The starting design was an antibody Fv directed at a putative sulfur carrier protein from Gammaproteobacteria.

Target sequence: MSTIQVELPAALQPLADGAAVMALDGTSVGDALAALQARHLAVGQRILTRGGALREHVNIFLDEDDVRALAGLETPLAGYRRMTIVPSVAGG

Starting design: VH: QVQLQQSGAELMKPGASVKISCKATGYTFTDYDMEWVKQRPGHGLEWIGEIYPENGDTHYNEKFKGKATFTADKSSNTAYMQLSSLTSEDSAVYYCARRPPFGFYSPTYWGQGTSVTVSS VL: DIKMTQSPSSMYASLGERVTITCKASQDIEKYLNWFQQKPGKSPKTLIYRADRLADGVPSRFSGSGSGQDYSLTISSLEYEDMGIYYCLQLYDDTFTFGSGTKLEIK

Predicted starting complex, target first:
């Protein structure tokens, strides 16, 4: 179980009562996102599909590492300090 | 242990409406989505949609919009599906199934099914 | 909607045989796929979730594999109680879709 500092993009902050950063606990990226969704359902709905997959236009970084280049939502949090949620720009 | 108990079989006339219940035990009802699935003989399984009982949010397969309506009663831990304007095409077995909102970590649990027969 | 192509539609196999059933998705579904077994007259039962994780109480002769668009369910040694219809289900997007099913009969 690890604690990670989660940074929200400006567009999602109103859905999180204005929070730009929050501490979340979990073993994996997916665990932290489940905790985020439980605290702020609308934020979770913008990040994950109803089936729990990361939406194609959303990227997640652990420190500087793109989780899609790692194990995706199953990527362990241990060893990381920051999770950044970033909407991707069309054109990829 | 998780259990989903559905209401009994229904014999219906064309044009009527029917309401199927799905009572949940063994878990916190408001923490999980409830799925509804249709099975006609020889046609396999079709996803109708889901409801999140905590806030009543629904999502329907486009094919079933206007046909199916979901509700949930938090006080009795029971989900409902109403089928309107019944035709012979609605004769099927209907299942409820539980899924967590973050579903890739948990298996789906199923009710026993409710047979609806629409006579001509 | 993501289309799921399941094959074969039906098959016969002998006791003790290794059986493989496949599902192909119309796009990458990142292992958001479940397998279900439905015995005659019964409701479906979850066998495998997240493509390769065995559900509680399911015999170890069942296994799942795959990634991307291509997924398989394997029964390592077929038993009489394994007769029934097998379905895959993708849960990747906001509209879930089943495969068409595979009827498994023992000769």
């Amino acid at each position: 179980m690890s604690t990670i500092q989660v940074e929200l993009p400006a567009a999602l902050q109103p859905l999180a009562d204005g929070a730009a950063v929050m501490a979340l606990d979990g073993t994996s990226v997916g665990d932290a996102l489940a905790a985020l969704q439980a605290r702020h359902l609308a934020v979770g709905q913008r990040i994950l599909t109803r089936g729990g997959a990361l939406r194609e236009h959303v990227n997640i970084f652990l420190d500087e590492d793109d989780v899609r280049a790692l194990a995706g939502l199953e990527t362990p949090l241990a060893g990381y300090r920051r999770m950044t949620i970033v909407p991707s720009v069309a054109g990829g | 242990q998780v259990q989903l108990q559905q209401s009994g079989a229904e014999l219906m006339k064309p044009g009527a409406s029917v309401k199927i219940s799905c009572k949940a035990t063994g878990y916190t009802f408001t923490d999980y989505d409830m799925e509804w699935v249709k099975q006609r003989p020889g046609h396999g399984l079709e996803w109708i949609g889901e409801i999140y009982p905590e806030n009543g949010d629904t999502h329907y397969n486009e094919k079933f919009k206007g046909k199916a309506t979901f509700t949930a009663d938090k006080s009795s831990n029971t989900a409902y599906m109403q089928l309107s304007s019944l035709t012979s095409e609605d004769s099927a077995v209907y299942y409820c199934a539980r899924r967590p909102p973050f579903g890739f970590y948990s298996p789906t649990y199923w009710g026993q099914g409710t047979s609806v027969t629409v006579s001509s | 909607d993501i289309k799921m192509t399941q094959s074969p539609s039906s098959m016969y196999a002998s006791l003790g045989e290794r059986v493989t059933i496949t599902c192909k998705a119309s796009q990458d579904i990142e292992k958001y796929l479940n397998w279900f077994q439905q015995k005659p007259g019964k409701s479906p039962k979850t066998l495998i979730y997240r493509a390769d994780r065995l559900a509680d109480g399911v015999p170890s002769r069942f296994s799942g594999s795959g990634s991307g668009q291509d997924y398989s369910l394997t029964i390592s040694s077929l038993e009489y109680e394994d007769m029934g219809i097998y379905y895959c289900l993708q849960l990747y997007d906001d509209t879930f879709t089943f495969g068409s099913g595979t009827k498994l009969e023992i000769k």

All structures and binding effects described here are model predictions, and experiments might show otherwise. Residues are numbered sequentially along each chain; H: and L: mark the heavy and light chains, and target residues have no prefix.

The Fv sat over the target loop around Arg50, which paired with H:Glu50, lay against H:His59 and L:Phe96, and hydrogen-bonded through its backbone to H:Arg99 and L:Asp94. From CDR-H3, H:Phe102 rested on Ala34, Leu48 and Gly52, and H:Phe104 on Leu73. L:Tyr32 and L:Tyr92 flanked Ala53, while L:Arg50 and L:Arg53 formed salt bridges with Glu74.

## Variant 1: H:101 and L:93

H:Pro101→Leu and L:Asp93→Asn brought a predicted gain in complex formation. Both CDR3 positions only grazed the target before and after, but a backbone hydrogen bond appeared between H:Gly103 and Gly51. Removing proline's constraint may have let CDR-H3 settle against the target, although neither mutation was tested alone. Both were carried forward.

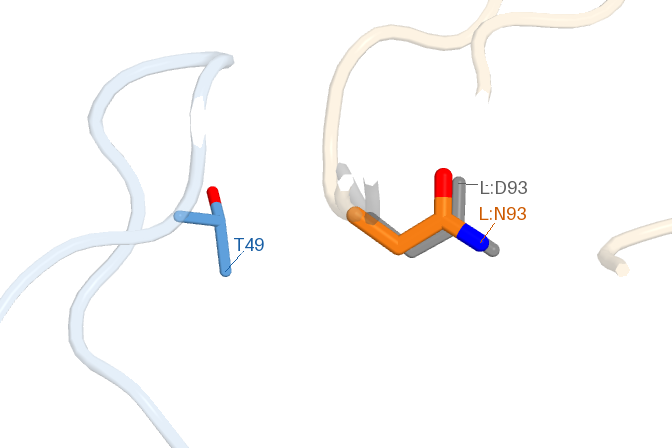
L:Asp93→Asn near Thr49, with the old side chain in gray, the new one in orange and the target in blue. Each close-up shows one of several predicted models, with close polar atoms joined by dashes; a bond that most other predictions lack is treated as absent in the text.

## Variant 2: H:57 and L:50

H:Asp57→Thr and L:Arg50→Gln pushed predicted binding sharply downward. H:Asp57, in CDR-H2, had hydrogen-bonded to Gln45 and paired with the target's Arg50, while L:Arg50, in CDR-L2, had paired with Glu74. The variant could not be placed reliably on the target, plausibly because neutral side chains could sustain neither salt bridge.

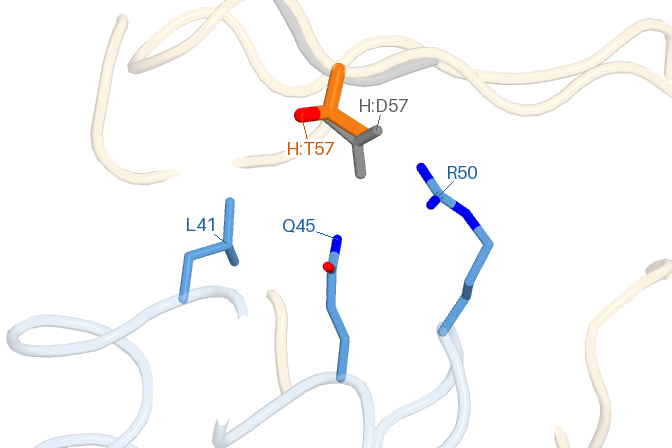
H:Asp57→Thr near Leu41, Gln45 and Arg50, with the variant laid onto the earlier pose.

## Variant 3: L:92 and L:93

The variant with L:Tyr92→Arg and L:Asn93→Thr was predicted to lose affinity. Arginine preserved the backbone hydrogen bond to Thr49 and the contact with Ala53, and added a bond to the Leu54 backbone; threonine remained as peripheral as asparagine. L:Leu91 took over from L:Tyr32 against Gly51. These contacts did not explain the loss.

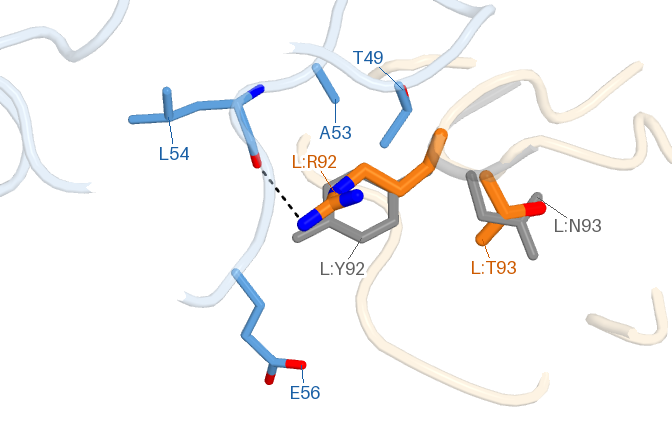
L:Tyr92→Arg and L:Asn93→Thr with Thr49, Ala53, Leu54 and Glu56.

## Variant 4: H:104 and L:96

H:Phe104→Ser and L:Phe96→His gave a poorer predicted binder than the best design so far. Serine lost the contact with Leu73, and histidine only brushed Gly51, where phenylalanine had covered both Arg50 and Gly51. The smaller, more polar side chains probably buried less surface, though the cost could not be divided between them.

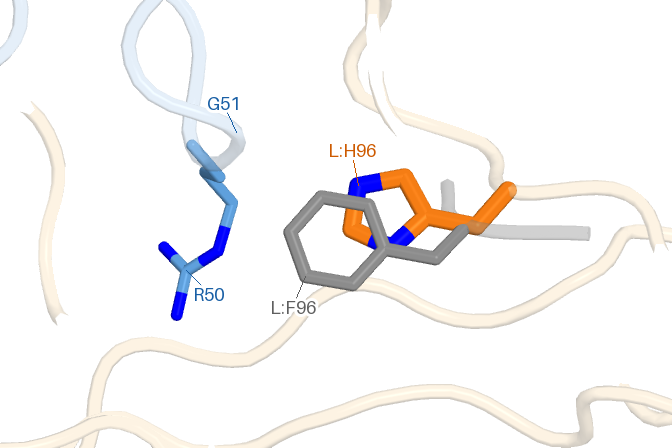
L:Phe96→His beside Arg50 and Gly51.

## Variant 5: H:55 and H:103

H:Asn55→Val and H:Gly103→Ser made the binder tighter in the model. Position 55, in CDR-H2, stayed in marginal contact with Leu41. Serine gave up the backbone hydrogen bond to Gly51, and L:Tyr32 also left that residue, but H:Phe102 reached Gly30 and H:Phe104 reached Glu74. A small shift in CDR-H3 may have seated its rings better. Both mutations entered the best design so far.

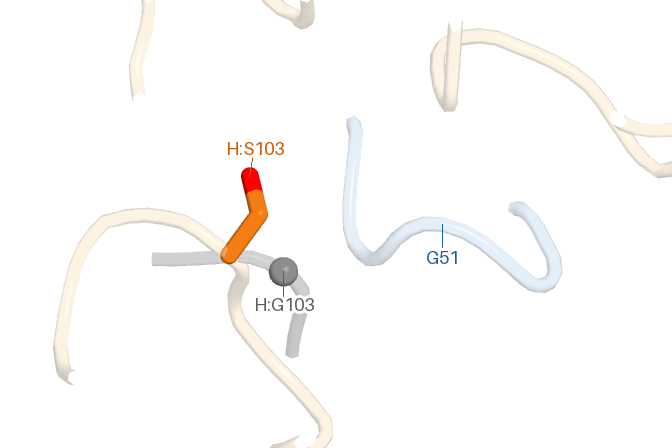
H:Gly103→Ser beside Gly51.

## Variant 6: L:92 and L:94

L:Tyr92→Trp and L:Asp94→Leu caused a large predicted loss in complex formation, leaving no dependable binding orientation. In CDR-L3, the tyrosine had contacted Thr49 and Ala53 and hydrogen-bonded to Glu56; the aspartate had bonded to the Arg50 backbone and paired with Arg55. Leucine can make neither polar interaction, and tryptophan lacks tyrosine's hydroxyl, so either change could have contributed.

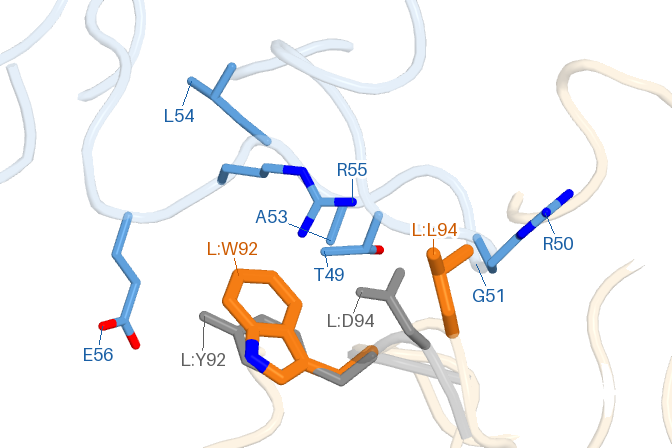
L:Tyr92→Trp and L:Asp94→Leu near Thr49, Arg50, Arg55 and Glu56, with the variant laid onto the earlier pose.

## Variant 7: H:104 and L:96

H:Phe104→Leu and L:Phe96→Met drove computed binding steeply down. The rings had lain against Leu73 and Glu74, and against Arg50 and Gly51, respectively. Although both replacements were hydrophobic, the complex could no longer be modelled with confidence. Greasiness alone was apparently insufficient; a flat ring at L:96 may suit the arginine and the exposed glycine backbone.

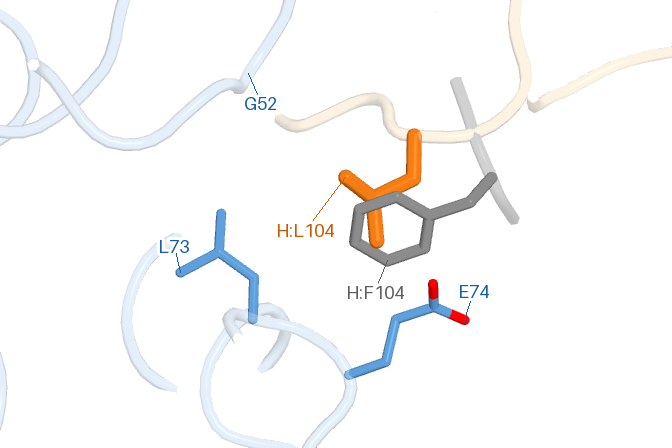
H:Phe104→Leu near Gly52, Leu73 and Glu74, with the variant laid onto the earlier pose.

## Variant 8: H:102 and L:93

With H:Phe102→Gly and L:Asn93→Asp, affinity was predicted to fall. Glycine kept only faint contact with the patch around Ala34 and Leu48, and restoring aspartate removed a backbone hydrogen bond that L:Asn93 had by then formed with Gly51. H:Tyr52 gained contact with Leu41, but H:Phe104 left Leu73 and Glu74, and H:Tyr105 lost its bond to Asp31. Either mutation might have loosened the fit.

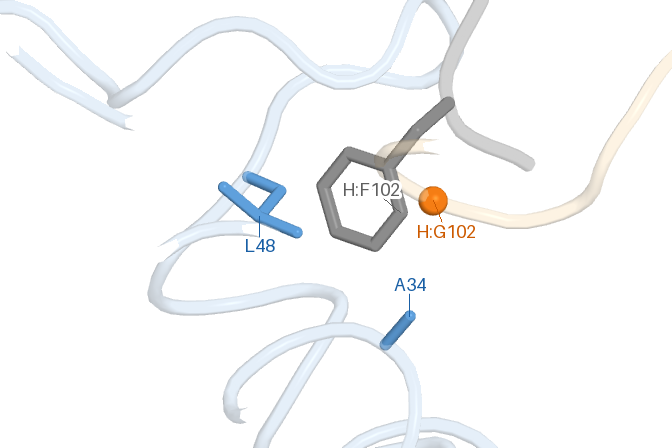
H:Phe102→Gly near Ala34 and Leu48, with the old binder laid onto the new pose.

## Variant 9: H:54 and H:56

H:Glu54→Lys and H:Gly56→Asp yielded a better predicted binder than the best design so far. Neither CDR-H2 position touched the target consistently before or after, so direct contacts offered no explanation. An effect on loop shape or local charge was possible. Both mutations were retained.

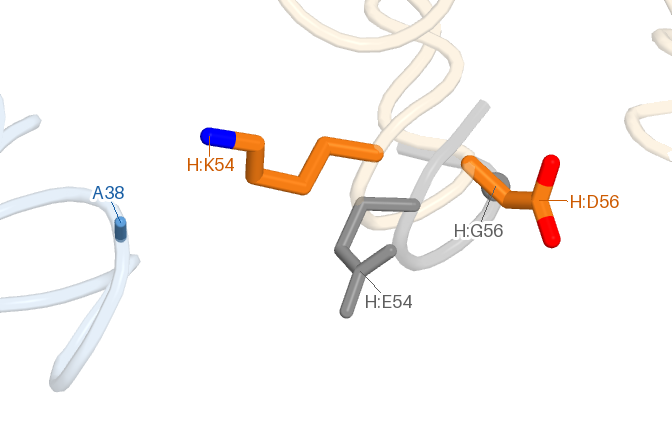
H:Glu54→Lys and H:Gly56→Asp, shown with Ala38.

## Variant 10: H:33 and H:102

H:Asp33→Leu and H:Phe102→Gly left the modelled binder neither appreciably tighter nor looser. The salt bridge from CDR-H1 to Arg50 disappeared along with the ring's packing, while H:Leu101 came to rest on Gln37 and Ala38. That contact may have compensated, and other acidic residues remained available to Arg50. The mutations were not kept.

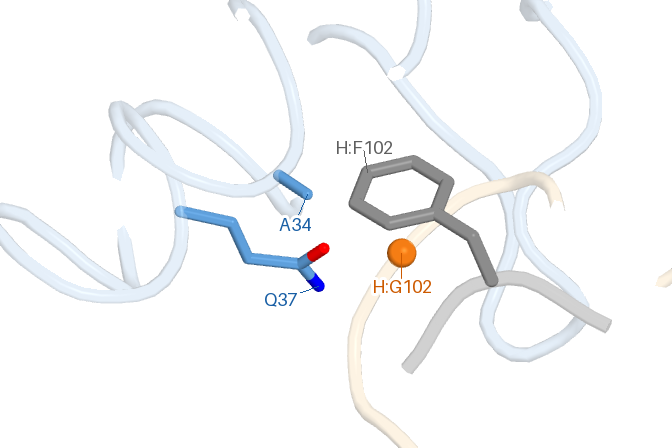
H:Phe102→Gly near Ala34 and Gln37, with the old binder laid onto the new pose.

## Variant 11: H:99 and H:101

H:Arg99→Gly and H:Leu101→Thr produced a large loss in predicted complex formation. The hydrogen bond from H:Arg99 to the Arg50 backbone vanished, as did the leucine's light contact with Arg50, Gly51 and Gly52. H:Tyr105 gained contact with Glu74. The arginine may have anchored CDR-H3 to the target loop, but its role was not isolated.

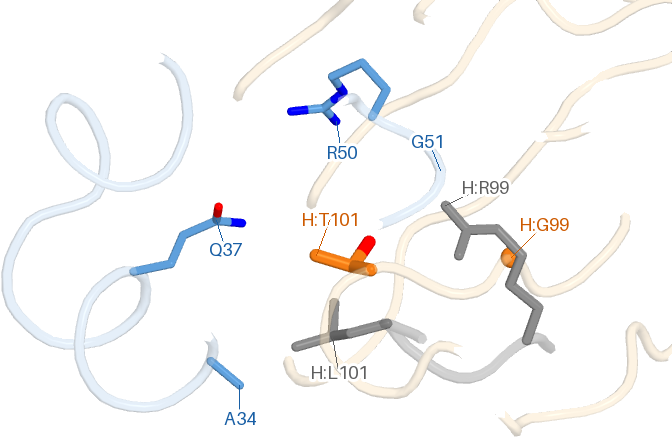
H:Arg99→Gly and H:Leu101→Thr with Ala34, Gln37, Arg50 and Gly51.

## Variant 12: H:102 and H:104

H:Phe102→Gly and H:Phe104→Gly moved predicted binding essentially nowhere. The packing of both rings was lost, as was the H:Asp33 salt bridge. However, H:Gly104 formed a backbone hydrogen bond with Gly51, H:Ser103 bonded to the Gly52 backbone, and L:Leu91 met Gly51. The more flexible loop seemed to trade side-chain packing for a close backbone fit. The best design so far was unchanged.

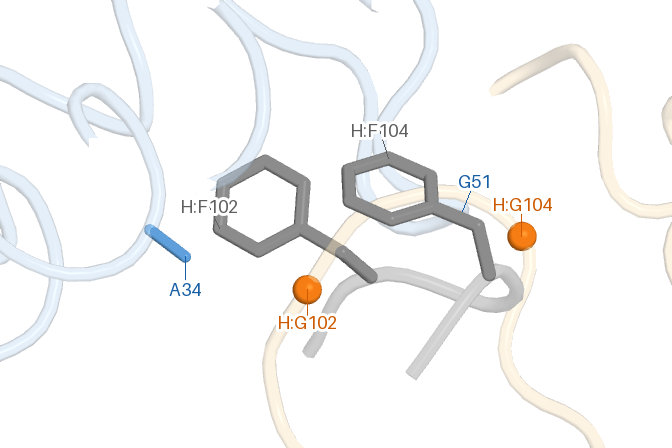
H:Phe102→Gly and H:Phe104→Gly with Ala34 and Gly51, the old binder laid onto the new pose.

## Variant 13: H:100 and H:106

The H:Pro100→Glu and H:Ser106→Tyr variant was expected to lose affinity. Neither CDR-H3 position made lasting target contact in either form. The H:Asp33 salt bridge to Arg50 was lost, but variants 10 and 12 had tolerated that, so a change in loop conformation was the likelier cause.

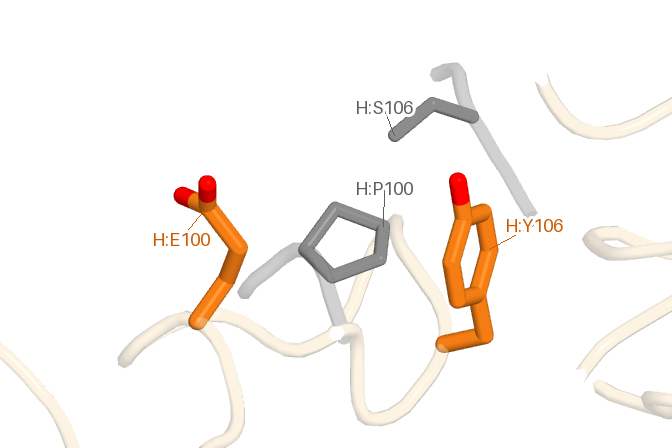
H:Pro100→Glu and H:Ser106→Tyr, with no target residue close enough to be drawn.

## Variant 14: H:104 and L:94

H:Phe104→Ile and L:Asp94→Gln gave a far poorer predicted binder, with no trustworthy placement on the target. The changes removed the ring over Leu73 and Glu74 and the carboxylate that engaged Arg55 and the Arg50 backbone. Glutamine can hydrogen-bond but cannot form a salt bridge. Together with variant 6, this pointed to the charge at L:94, although isoleucine might also have fitted badly.

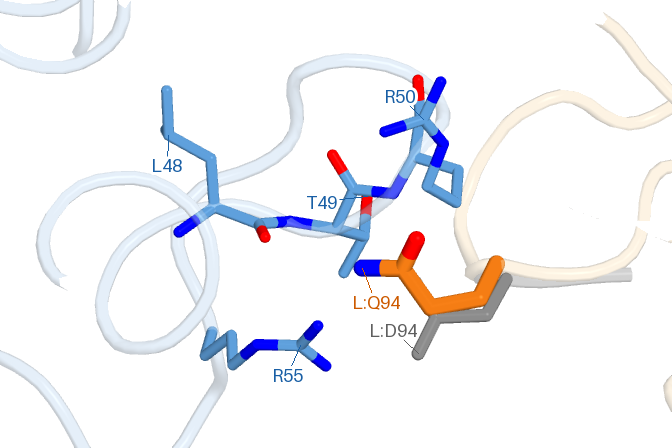
L:Asp94→Gln near Leu48, Thr49, Arg50 and Arg55, with the variant laid onto the earlier pose.

## Variant 15: H:102 and L:30

H:Phe102→Gly and L:Glu30→Asp left predicted binding about as tight as before, and were not adopted. Position 30, in CDR-L1, stayed clear of the interface. As the ring's contacts faded, H:Leu101 settled against Gln37 and Leu41, and L:Tyr32 against Gly51. Neighbouring residues again appeared to compensate, suggesting that the loss in variant 8 depended at least partly on L:Asn93→Asp.

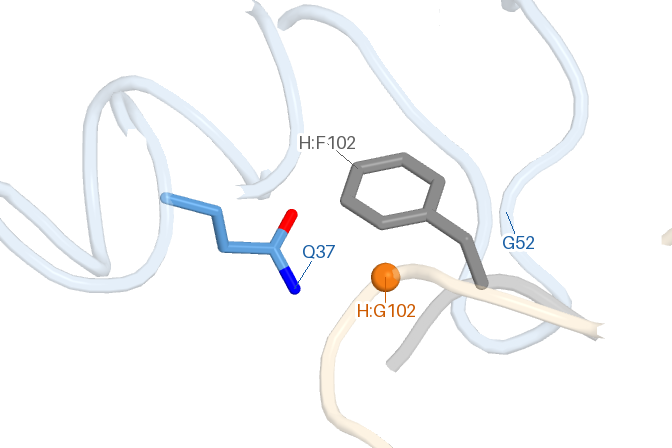
H:Phe102→Gly near Gln37 and Gly52, with the old binder laid onto the new pose.

## The resulting design

The best design overall was variant 9, carrying H:Glu54→Lys, H:Asn55→Val, H:Gly56→Asp, H:Pro101→Leu, H:Gly103→Ser and L:Asp93→Asn. It was predicted to bind far better than the start, with a moderately confident interface.

Final design: VH: QVQLQQSGAELMKPGASVKISCKATGYTFTDYDMEWVKQRPGHGLEWIGEIYPKVDDTHYNEKFKGKATFTADKSSNTAYMQLSSLTSEDSAVYYCARRPLFSFYSPTYWGQGTSVTVSS VL: DIKMTQSPSSMYASLGERVTITCKASQDIEKYLNWFQQKPGKSPKTLIYRADRLADGVPSRFSGSGSGQDYSLTISSLEYEDMGIYYCLQLYNDTFTFGSGTKLEIK

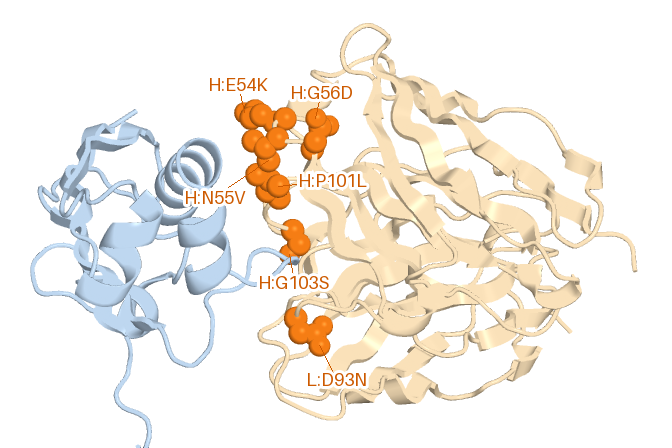
The final complex, with the target in pale blue, the binder in pale orange and the side chains that differ from the start as orange spheres.

The predictions favored a binder that gripped the loop from Thr49 to Glu56 and complemented the target's charges. Arg50 was met by acidic side chains at H:50 and H:57 and by phenylalanine at L:96, with H:Arg99 bonding to its backbone. Aspartate at L:94 served Arg55, arginines at L:50 and L:53 served Glu74, and tyrosines at L:32, L:92 and H:105 supplied hydrogen bonds. Because mutations came in pairs, these individual roles remained inferences.

The gains came from peripheral positions: lysine, valine and aspartate at H:54 to H:56, leucine at H:101, serine at H:103 and asparagine at L:93. H:Asp33 and H:Phe102 could be replaced when neighbours made new contacts, and H:104 tolerated glycine alongside glycine at H:102. The predictions argued against removing the charges at H:57, H:99, L:50 or L:94, replacing L:Tyr92 or L:Phe96, placing serine or aliphatic side chains at H:104, or altering H:Pro100 and H:Ser106 together.